Interviewer: What is the target?

Designer: A TGF-beta family protein from an unclassified Endozoicomonas, possibly just one domain. The site combines a helix with nearby loops and strands.

Interviewer: The target sequence is MADPVPTLIDTNATEPTIDIESFSQLVNDKSADEVLELAEKYNVPIYEGKISLDAMTNNFSLETTPYDMSLDSHDDKTDEPQGPDRERRSTNGNKECHLEDLRFDVSKFNFLKGDIRKFYSANVINIKQAVGSCSNIDSLKNAKQHTIAKQKLYEQNYPVQPARCVATSFKKRAFVVMGSQPNMYVIVLDKFVATRAGCR

Our starting minibinder is MKAELPYETEDELVKAIIKLHDYFAEKYKKKGNYEVKIKEDIYEEDDEEIISFYVVAIDKDTGEETAVAEFDVNNKKIYIYE

Modelled complex:
Amino acid sequence: MADPVPTLIDTNATEPTIDIESFSQLVNDKSADEVLELAEKYNVPIYEGKISLDAMTNNFSLETTPYDMSLDSHDDKTDEPQGPDRERRSTNGNKECHLEDLRFDVSKFNFLKGDIRKFYSANVINIKQAVGSCSNIDSLKNAKQHTIAKQKLYEQNYPVQPARCVATSFKKRAFVVMGSQPNMYVIVLDKFVATRAGCR
Amino acid sequence: MKAELPYETEDELVKAIIKLHDYFAEKYKKKGNYEVKIKEDIYEEDDEEIISFYVVAIDKDTGEETAVAEFDVNNKKIYIYE
């Protein structure tokens, strides 16, 4: 009689209880937190993805590690800083710093680690970008106090950097992917979608 | 967020900015290749324009910026994020 393969302990992991087409439709247009909850419900494995740009090749790479829900179970809605963290709006339409659409084609991850064969999410994701100018501070209600403080900082050799329009807040995004083992899983990209623009 | 503190005068604001800048510059010097800067920001909320200063830590290897403190000039509040 042949002995059992000694590695069977790791192969006893629970299999997903849903097929990939059904799961992809179920999670369509859902938030990352909702996708993670559904993935747990249907035993779909969850991985954290990290994107980097290889400066030598100008190619994106994606690395994955198991996602630890117990250590990183934050609620994006409850993890807000105190103070002026409310939605920003332009005072002059497209002249002021604001978010515009930036469509990112996930197929540009052609250099993905060898297990990922297909993204079952939308191929083009609106990750947004900060666009616009920063308004003239000198015209604002409290500009005198700000100017006095800025001058005093300068005199003590603490210069204040001028602001530029950048993304200031982000949210995570989850993707359903086809692999080889496991053949279906979710990848979470932290800080992937811009949610706020500001002058920094 | 770790703390929210009021201030009353421009001198108090300047002292707070310098103290927090120096504190985070030392803290982030220990963490890696960081530079800490004072920046300004303006934005509009509920039809009010708000002016803030920020202390930001900049990872010199990646360019990633982390706001560690904010100084709201309109509401005279200091926010410490770490």

How do they meet?

Designer: The binder's first helix lies against target Ala149, Leu153 and Tyr158, while its second strand pairs with target Gln161. All structures and binding effects here are predictions, not experimental findings.

Interviewer: Take p.Glu10Thr/p.Glu40Asp/p.Ala67Pro. Binder Glu10 touches target Gln145, Glu40 bonds to target His146 and Lys150, and Ala67 grazes target Arg200.

Designer: The variant comes out level in the prediction, so the starting design stays the parent, our best so far. Thr10 hydrogen-bonds to Gln145 and Pro67 has no stable contact. Asp40 keeps both polar bonds, suggesting a shorter acid suffices.

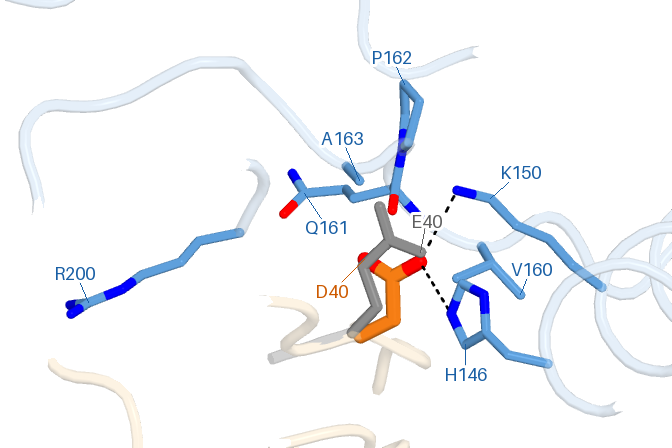
Binder p.Glu40Asp near target His146 and Lys150, old binder overlaid on the new pose (old side chain gray, new orange, target blue). The close-ups each come from a single predicted structure, whose polar contacts are dashed; a bond that most other predictions lack is treated as absent in the text.

Interviewer: And p.Lys39Tyr/p.Glu40Leu/p.Phe53Val? Binder Lys39 touches target Gln161 and Arg200; Glu40 and Phe53 both contact target His146 and Lys150.

Designer: It comes out far behind in the prediction and is dropped. No reliable pose emerges, so contacts cannot explain why.

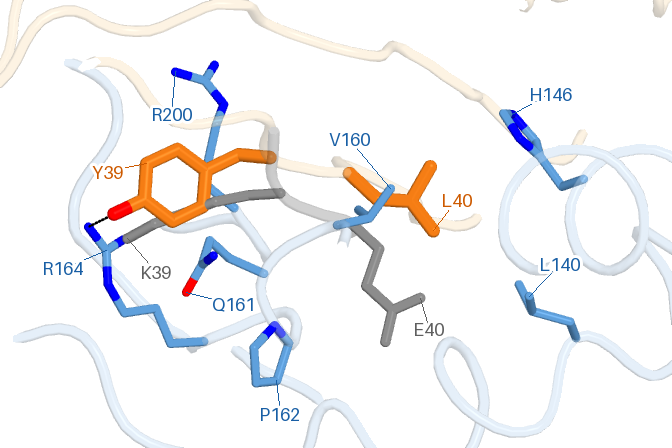
Binder p.Glu40Leu/p.Lys39Tyr near target His146 and Gln161.

Interviewer: What about p.Leu13Phe/p.Glu44Ala/p.Tyr79His? Binder Leu13 grazes target Ala149, Glu44 brushes target Glu87 and Arg88, and Tyr79 has no lasting contact.

Designer: The prediction hardly moves, and the parent stays. None of the replacements holds a contact, so little seems at stake.

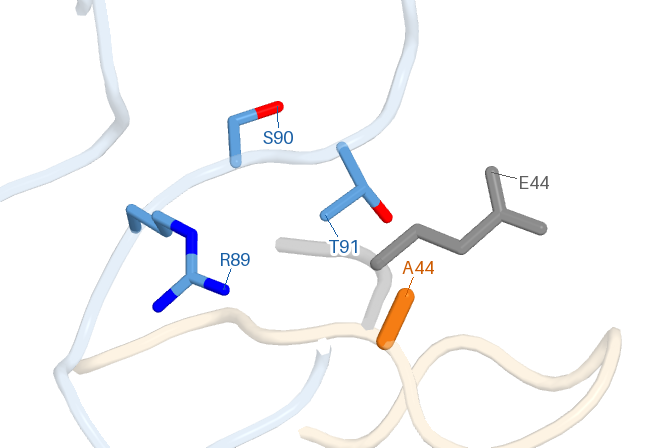
Binder p.Glu44Ala near target Arg89 and Thr91.

Interviewer: In p.Lys39Leu/p.Asn74Arg, binder Lys39 starts near the like-charged target Arg164, and loop residue Asn74 touches target Asn142.

Designer: A predicted tie, so neither edit is kept. In a shifted pose, Leu39 touches target Gln161 and Arg74 still meets Asn142. Removing the charge repulsion brings no evident gain here.

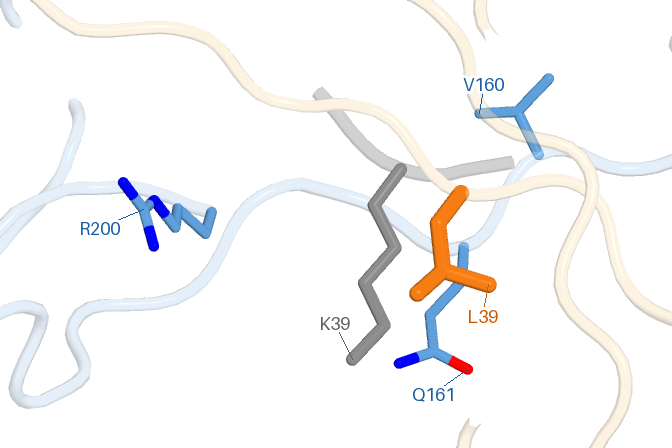
Binder p.Lys39Leu near target Gln161 and Arg200.

Interviewer: How about p.Glu40Leu/p.Asp47Gly? Binder Glu40 forms a salt bridge with target Lys150; Asp47 has no regular partner.

Designer: It comes out even in the prediction and is set aside. The pose shifts and Gly47 stays free. Leu40 loses the bridge but makes backbone hydrogen bonds with target Gln161 and Ala163, which may compensate.

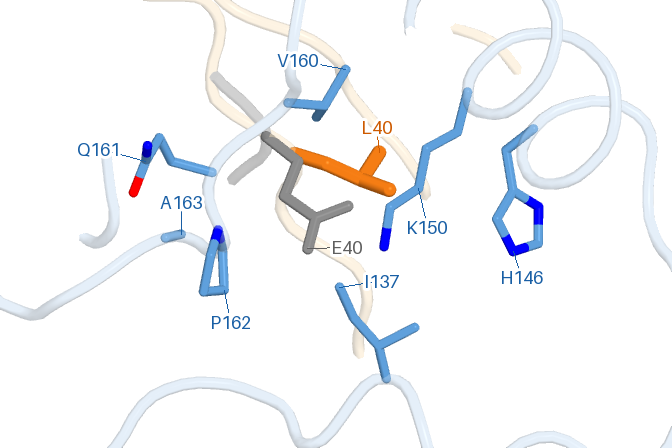
Binder p.Glu40Leu near target Lys150, Gln161 and Ala163.

Interviewer: Consider p.Asp41Glu/p.Ile51Val. Binder Asp41 pairs with target Arg88, while Ile51, on the third strand, touches target Ile137, Leu140, Asn142 and His146.

Designer: This comes out ahead in the prediction and becomes the parent. Glu41 forms a salt bridge with target Arg200, and Val51 rests on His146. The longer acid may reach Arg200 better, though either edit could be responsible.

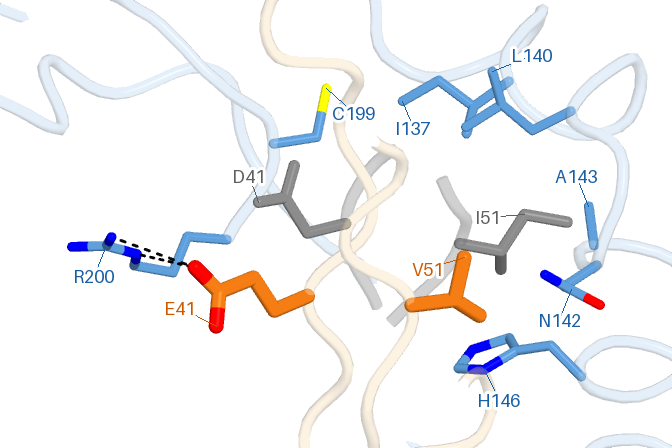
Binder p.Ile51Val/p.Asp41Glu near target His146 and Arg200.

Interviewer: And p.Lys39Phe/p.Ile50Asp? Binder Lys39 touches target Gln161; Ile50, in a loop, has no stable contact.

Designer: The prediction puts it ahead, and both edits carry forward. The pose shifts, Phe39 lies against target Gln161 and Arg164, and Asp50 hydrogen-bonds to the side chain and backbone of target Asn142. An aromatic face suits arginine and a carboxylate accepts hydrogen bonds, so both plausibly help.

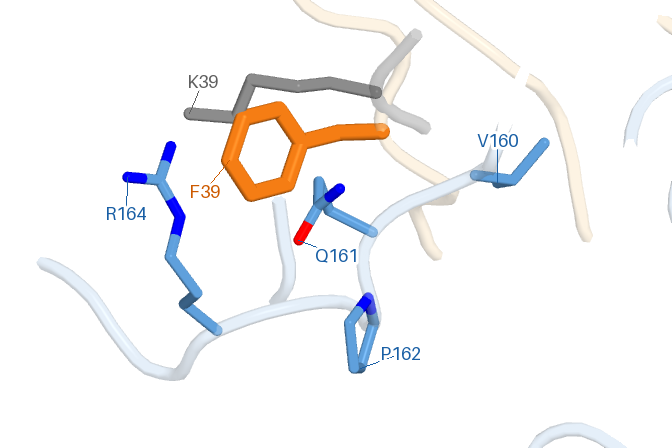
Binder p.Lys39Phe near target Gln161 and Arg164.

Interviewer: What of p.Ile18Trp/p.Glu49Val/p.Val51Gln? Binder Ile18 touches target Leu153, Gln156 and Tyr158, Glu49 bonds to target Asn136, and Val51 now contacts target Ile137, Leu140, Asn142 and His146.

Designer: It falls far behind in the prediction, so the parent stands. The pose moves: Trp18 bonds to Gln156 but loses Leu153, Val49 loses the Asn136 bond, and Gln51 retains only His146. Poorer hydrophobic packing may contribute.

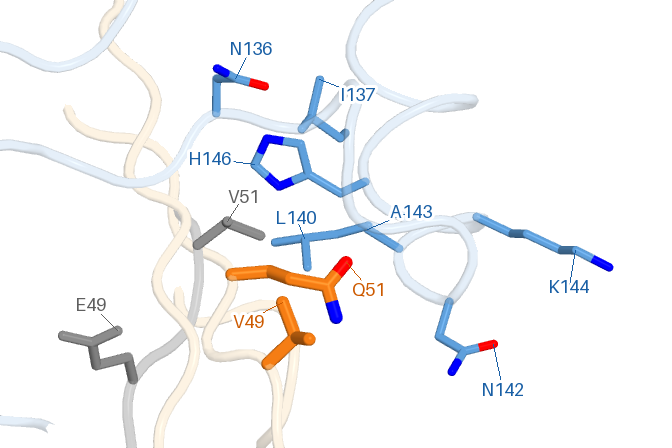
Binder p.Val51Gln/p.Glu49Val near target Asn136, Leu140 and His146.

Interviewer: Take p.Glu40Val/p.Asp50Tyr. Binder Glu40 bonds to target Lys150, Gln161 and Ala163, and Asp50 to target Asn142.

Designer: This variant is discarded, coming out far behind in the prediction. In an altered pose, Val40 touches only target Val160 and Tyr50 finds no partner. Losing two polar anchors together is the likely cost.

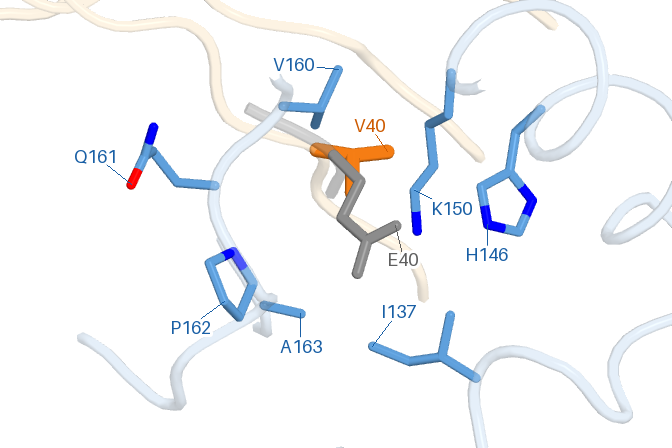
Binder p.Glu40Val near target Lys150 and Val160.

Interviewer: And p.Asp22Lys/p.Glu48Lys/p.Tyr79Ile? Binder Asp22 hydrogen-bonds to target Tyr158, Glu48 pairs with target Lys141, and Tyr79 grazes target Pro84.

Designer: Neither ahead nor behind in the prediction, so the parent remains. Lys22 still touches Tyr158, while Lys48 and Ile79 hold no contact. The lost hydrogen bond and salt bridge seem dispensable.

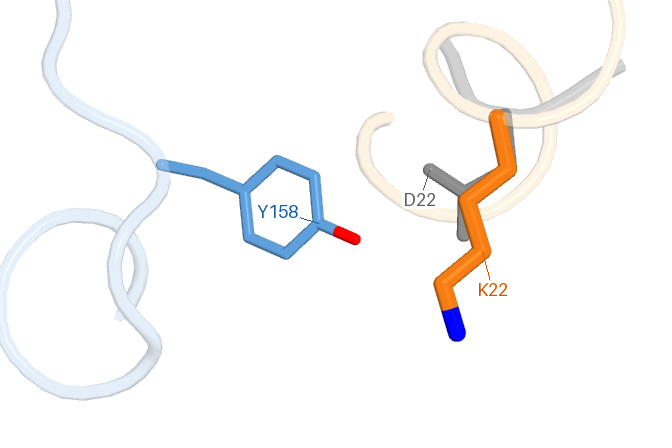
Binder p.Asp22Lys beside target Tyr158.

Interviewer: What about p.Glu40His/p.Ile42Leu/p.Tyr79Ile? Binder Glu40 bridges to target Lys150, Ile42 touches target Ile137, Leu140 and Cys199, and Tyr79 brushes target Pro84.

Designer: The prediction leaves it far behind, and it is dropped. His40 bonds to target His146 but lacks the salt bridge, Leu42 keeps its backbone bond to Cys199 without the packing, and Ile79 is free. The shifted pose also breaks binder Asp50's bonds to target Asn142, perhaps compounding the damage.

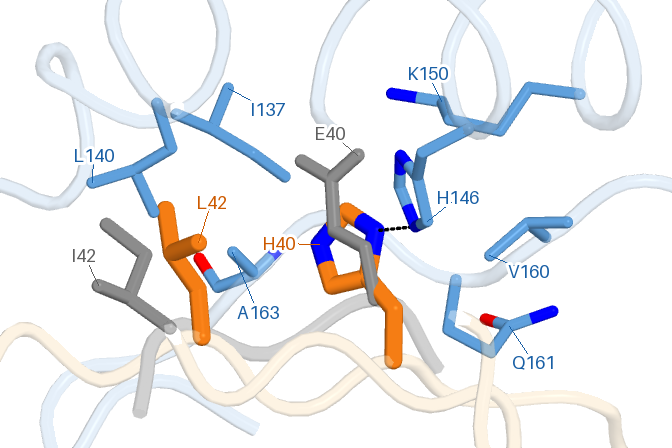
Binder p.Glu40His/p.Ile42Leu near target Ile137, His146 and Lys150.

Interviewer: How does p.Ala25Ser/p.Glu44Phe fare? Binder Ala25, in the first helix, has no consistent contact; Glu44 skims target Arg89 and Thr91.

Designer: It comes out level in the prediction and is not kept. Ser25 remains free, and Phe44 meets target Ser90 and Thr91, small polar residues that probably offer a ring little.

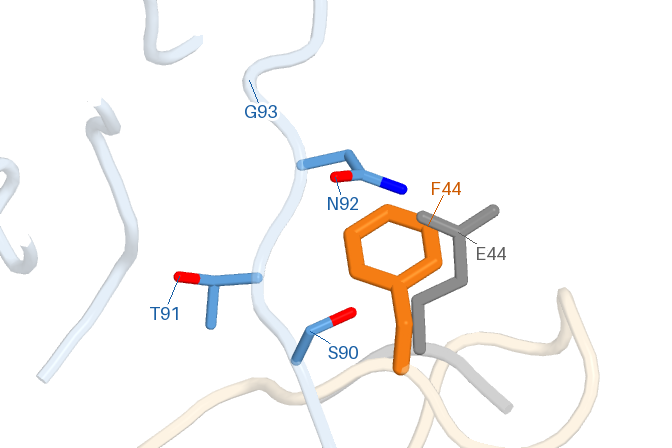
Binder p.Glu44Phe near target Ser90 and Thr91.

Interviewer: And p.Asp22Ser/p.Phe53Leu? Binder Asp22 bonds to target Tyr158, and Phe53 covers target His146, Ala149, Lys150 and Val160.

Designer: No real predicted change, and no new parent. Ser22 preserves the hydrogen bond and Leu53 keeps His146 and Val160, so the aromatic ring appears optional.

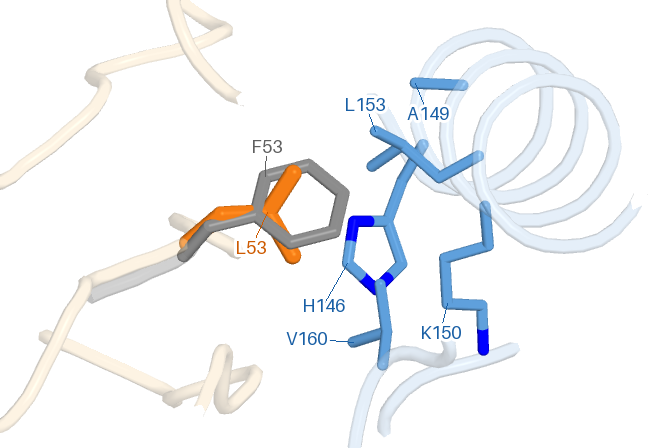
Binder p.Phe53Leu near target His146 and Val160.

Interviewer: Consider p.His21Tyr/p.Phe39Tyr/p.Glu44Tyr. Binder His21 touches target Tyr158, Phe39 meets target Gln161 and Arg164, and Glu44 grazes target Arg89 and Thr91.

Designer: It lands far behind in the prediction, leaving the parent in place. Tyr21 keeps Tyr158, Tyr39 loses Arg164, and Tyr44 reaches target Leu140. The shift costs binder Ile42 its packing against target Leu140 and Cys199, a possible cause, though no edit is isolated.

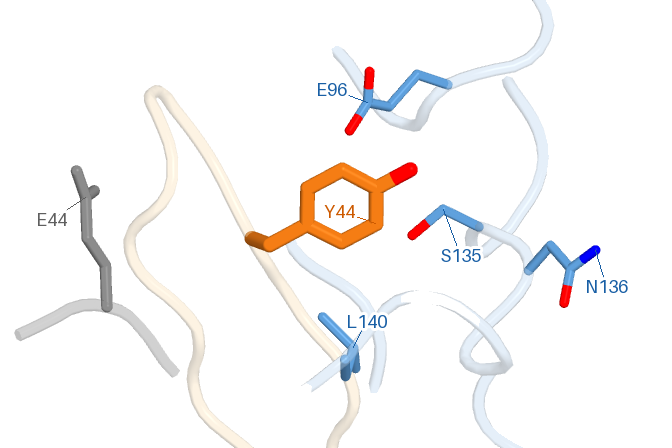
Binder p.Glu44Tyr near target Leu140, old binder overlaid on the new pose.

Interviewer: What of p.Glu4Met/p.Ile17Leu/p.Tyr81Met? Binder Glu4 has no steady partner, Ile17 touches target Leu153, and Tyr81 skims target Pro84.

Designer: Variant and parent come out even in the prediction, so the parent stays. Met4 is free and Met81 touches target Pro81. Leu17 keeps Leu153, apparently an equivalent hydrophobic fit.

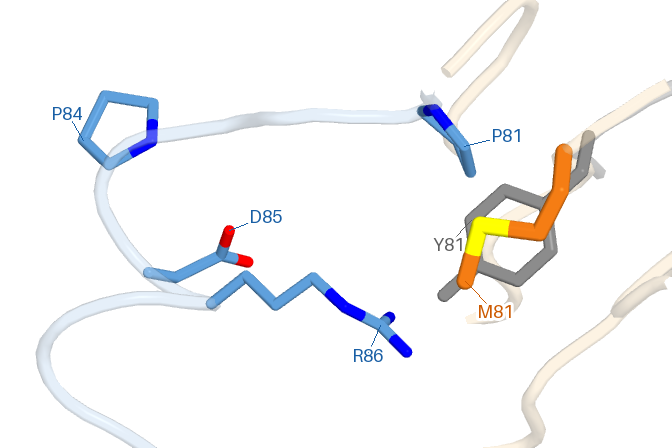
Binder p.Tyr81Met near target Pro81 and Pro84.

Interviewer: And p.Glu44Phe/p.Phe53Met/p.Glu65Gln? Binder Glu44 brushes target Arg89 and Thr91, Phe53 covers target His146, Ala149, Lys150 and Val160, and Glu65, on the fourth strand, pairs with target Arg164.

Designer: This comes out ahead in the prediction, and all three are kept. In a shifted pose, Met53 touches only His146, Gln65 loses the bridge, and Phe44 settles against target Glu96, Cys97, Ile137, Leu140 and Cys199. That largely hydrophobic patch suits a ring. Since Phe44 gave no gain alongside Ser25, the accompanying edits may enable this placement.

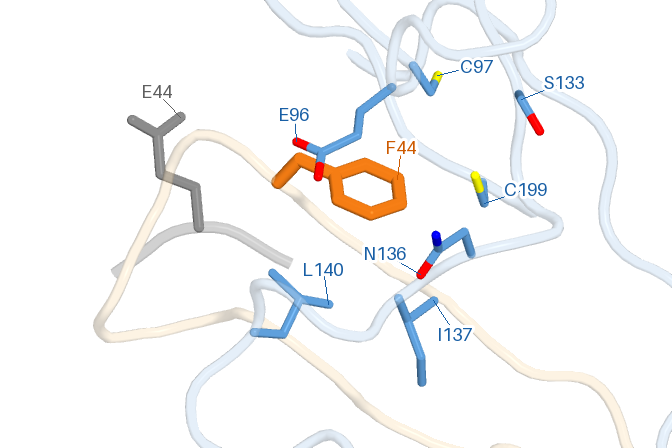
Binder p.Glu44Phe near target Cys97, Ile137, Leu140 and Cys199, old binder overlaid on the new pose.

Interviewer: Which design is best overall?

Designer: That last variant, p.Lys39Phe/p.Asp41Glu/p.Glu44Phe/p.Ile50Asp/p.Ile51Val/p.Phe53Met/p.Glu65Gln relative to the start. It comes out far ahead of the starting design in the prediction, with a confidently modelled interface.

Its sequence is MKAELPYETEDELVKAIIKLHDYFAEKYKKKGNYEVKIFEEIYFEDDEEDVSMYVVAIDKDTGEQTAVAEFDVNNKKIYIYE

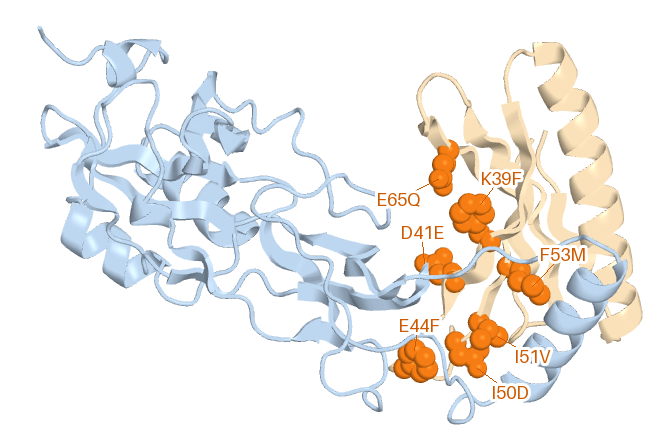
The final complex, target pale blue and binder pale orange, with side chains that differ from the start as orange spheres.

Interviewer: So what does this target want from a binder?

Designer: The predictions favor aliphatic side chains at binder positions 14, 17 and 18 against target Leu153, with backbone pairing from binder Ile38 and Ile42 to target Gln161 and Cys199. They favor acids at binder 40, 41 and 50, facing target Lys150, Arg200 and Asn142. Hydrophobic residues complete the fit: binder Phe39 by target Gln161, Ile42 and Phe44 by target Ile137 and Cys199, and Val51 and Met53 by target His146.

Binder position 40 tolerates leucine in one setting, but the predictions disfavor combinations that lose its salt bridge together with Asp50's hydrogen bonds. Variants that loosen Ile42's packing on target Cys199, put glutamine at binder 51 or put tyrosine at binder 39 also fall far behind. Each involves several edits, so these are cautions about combinations.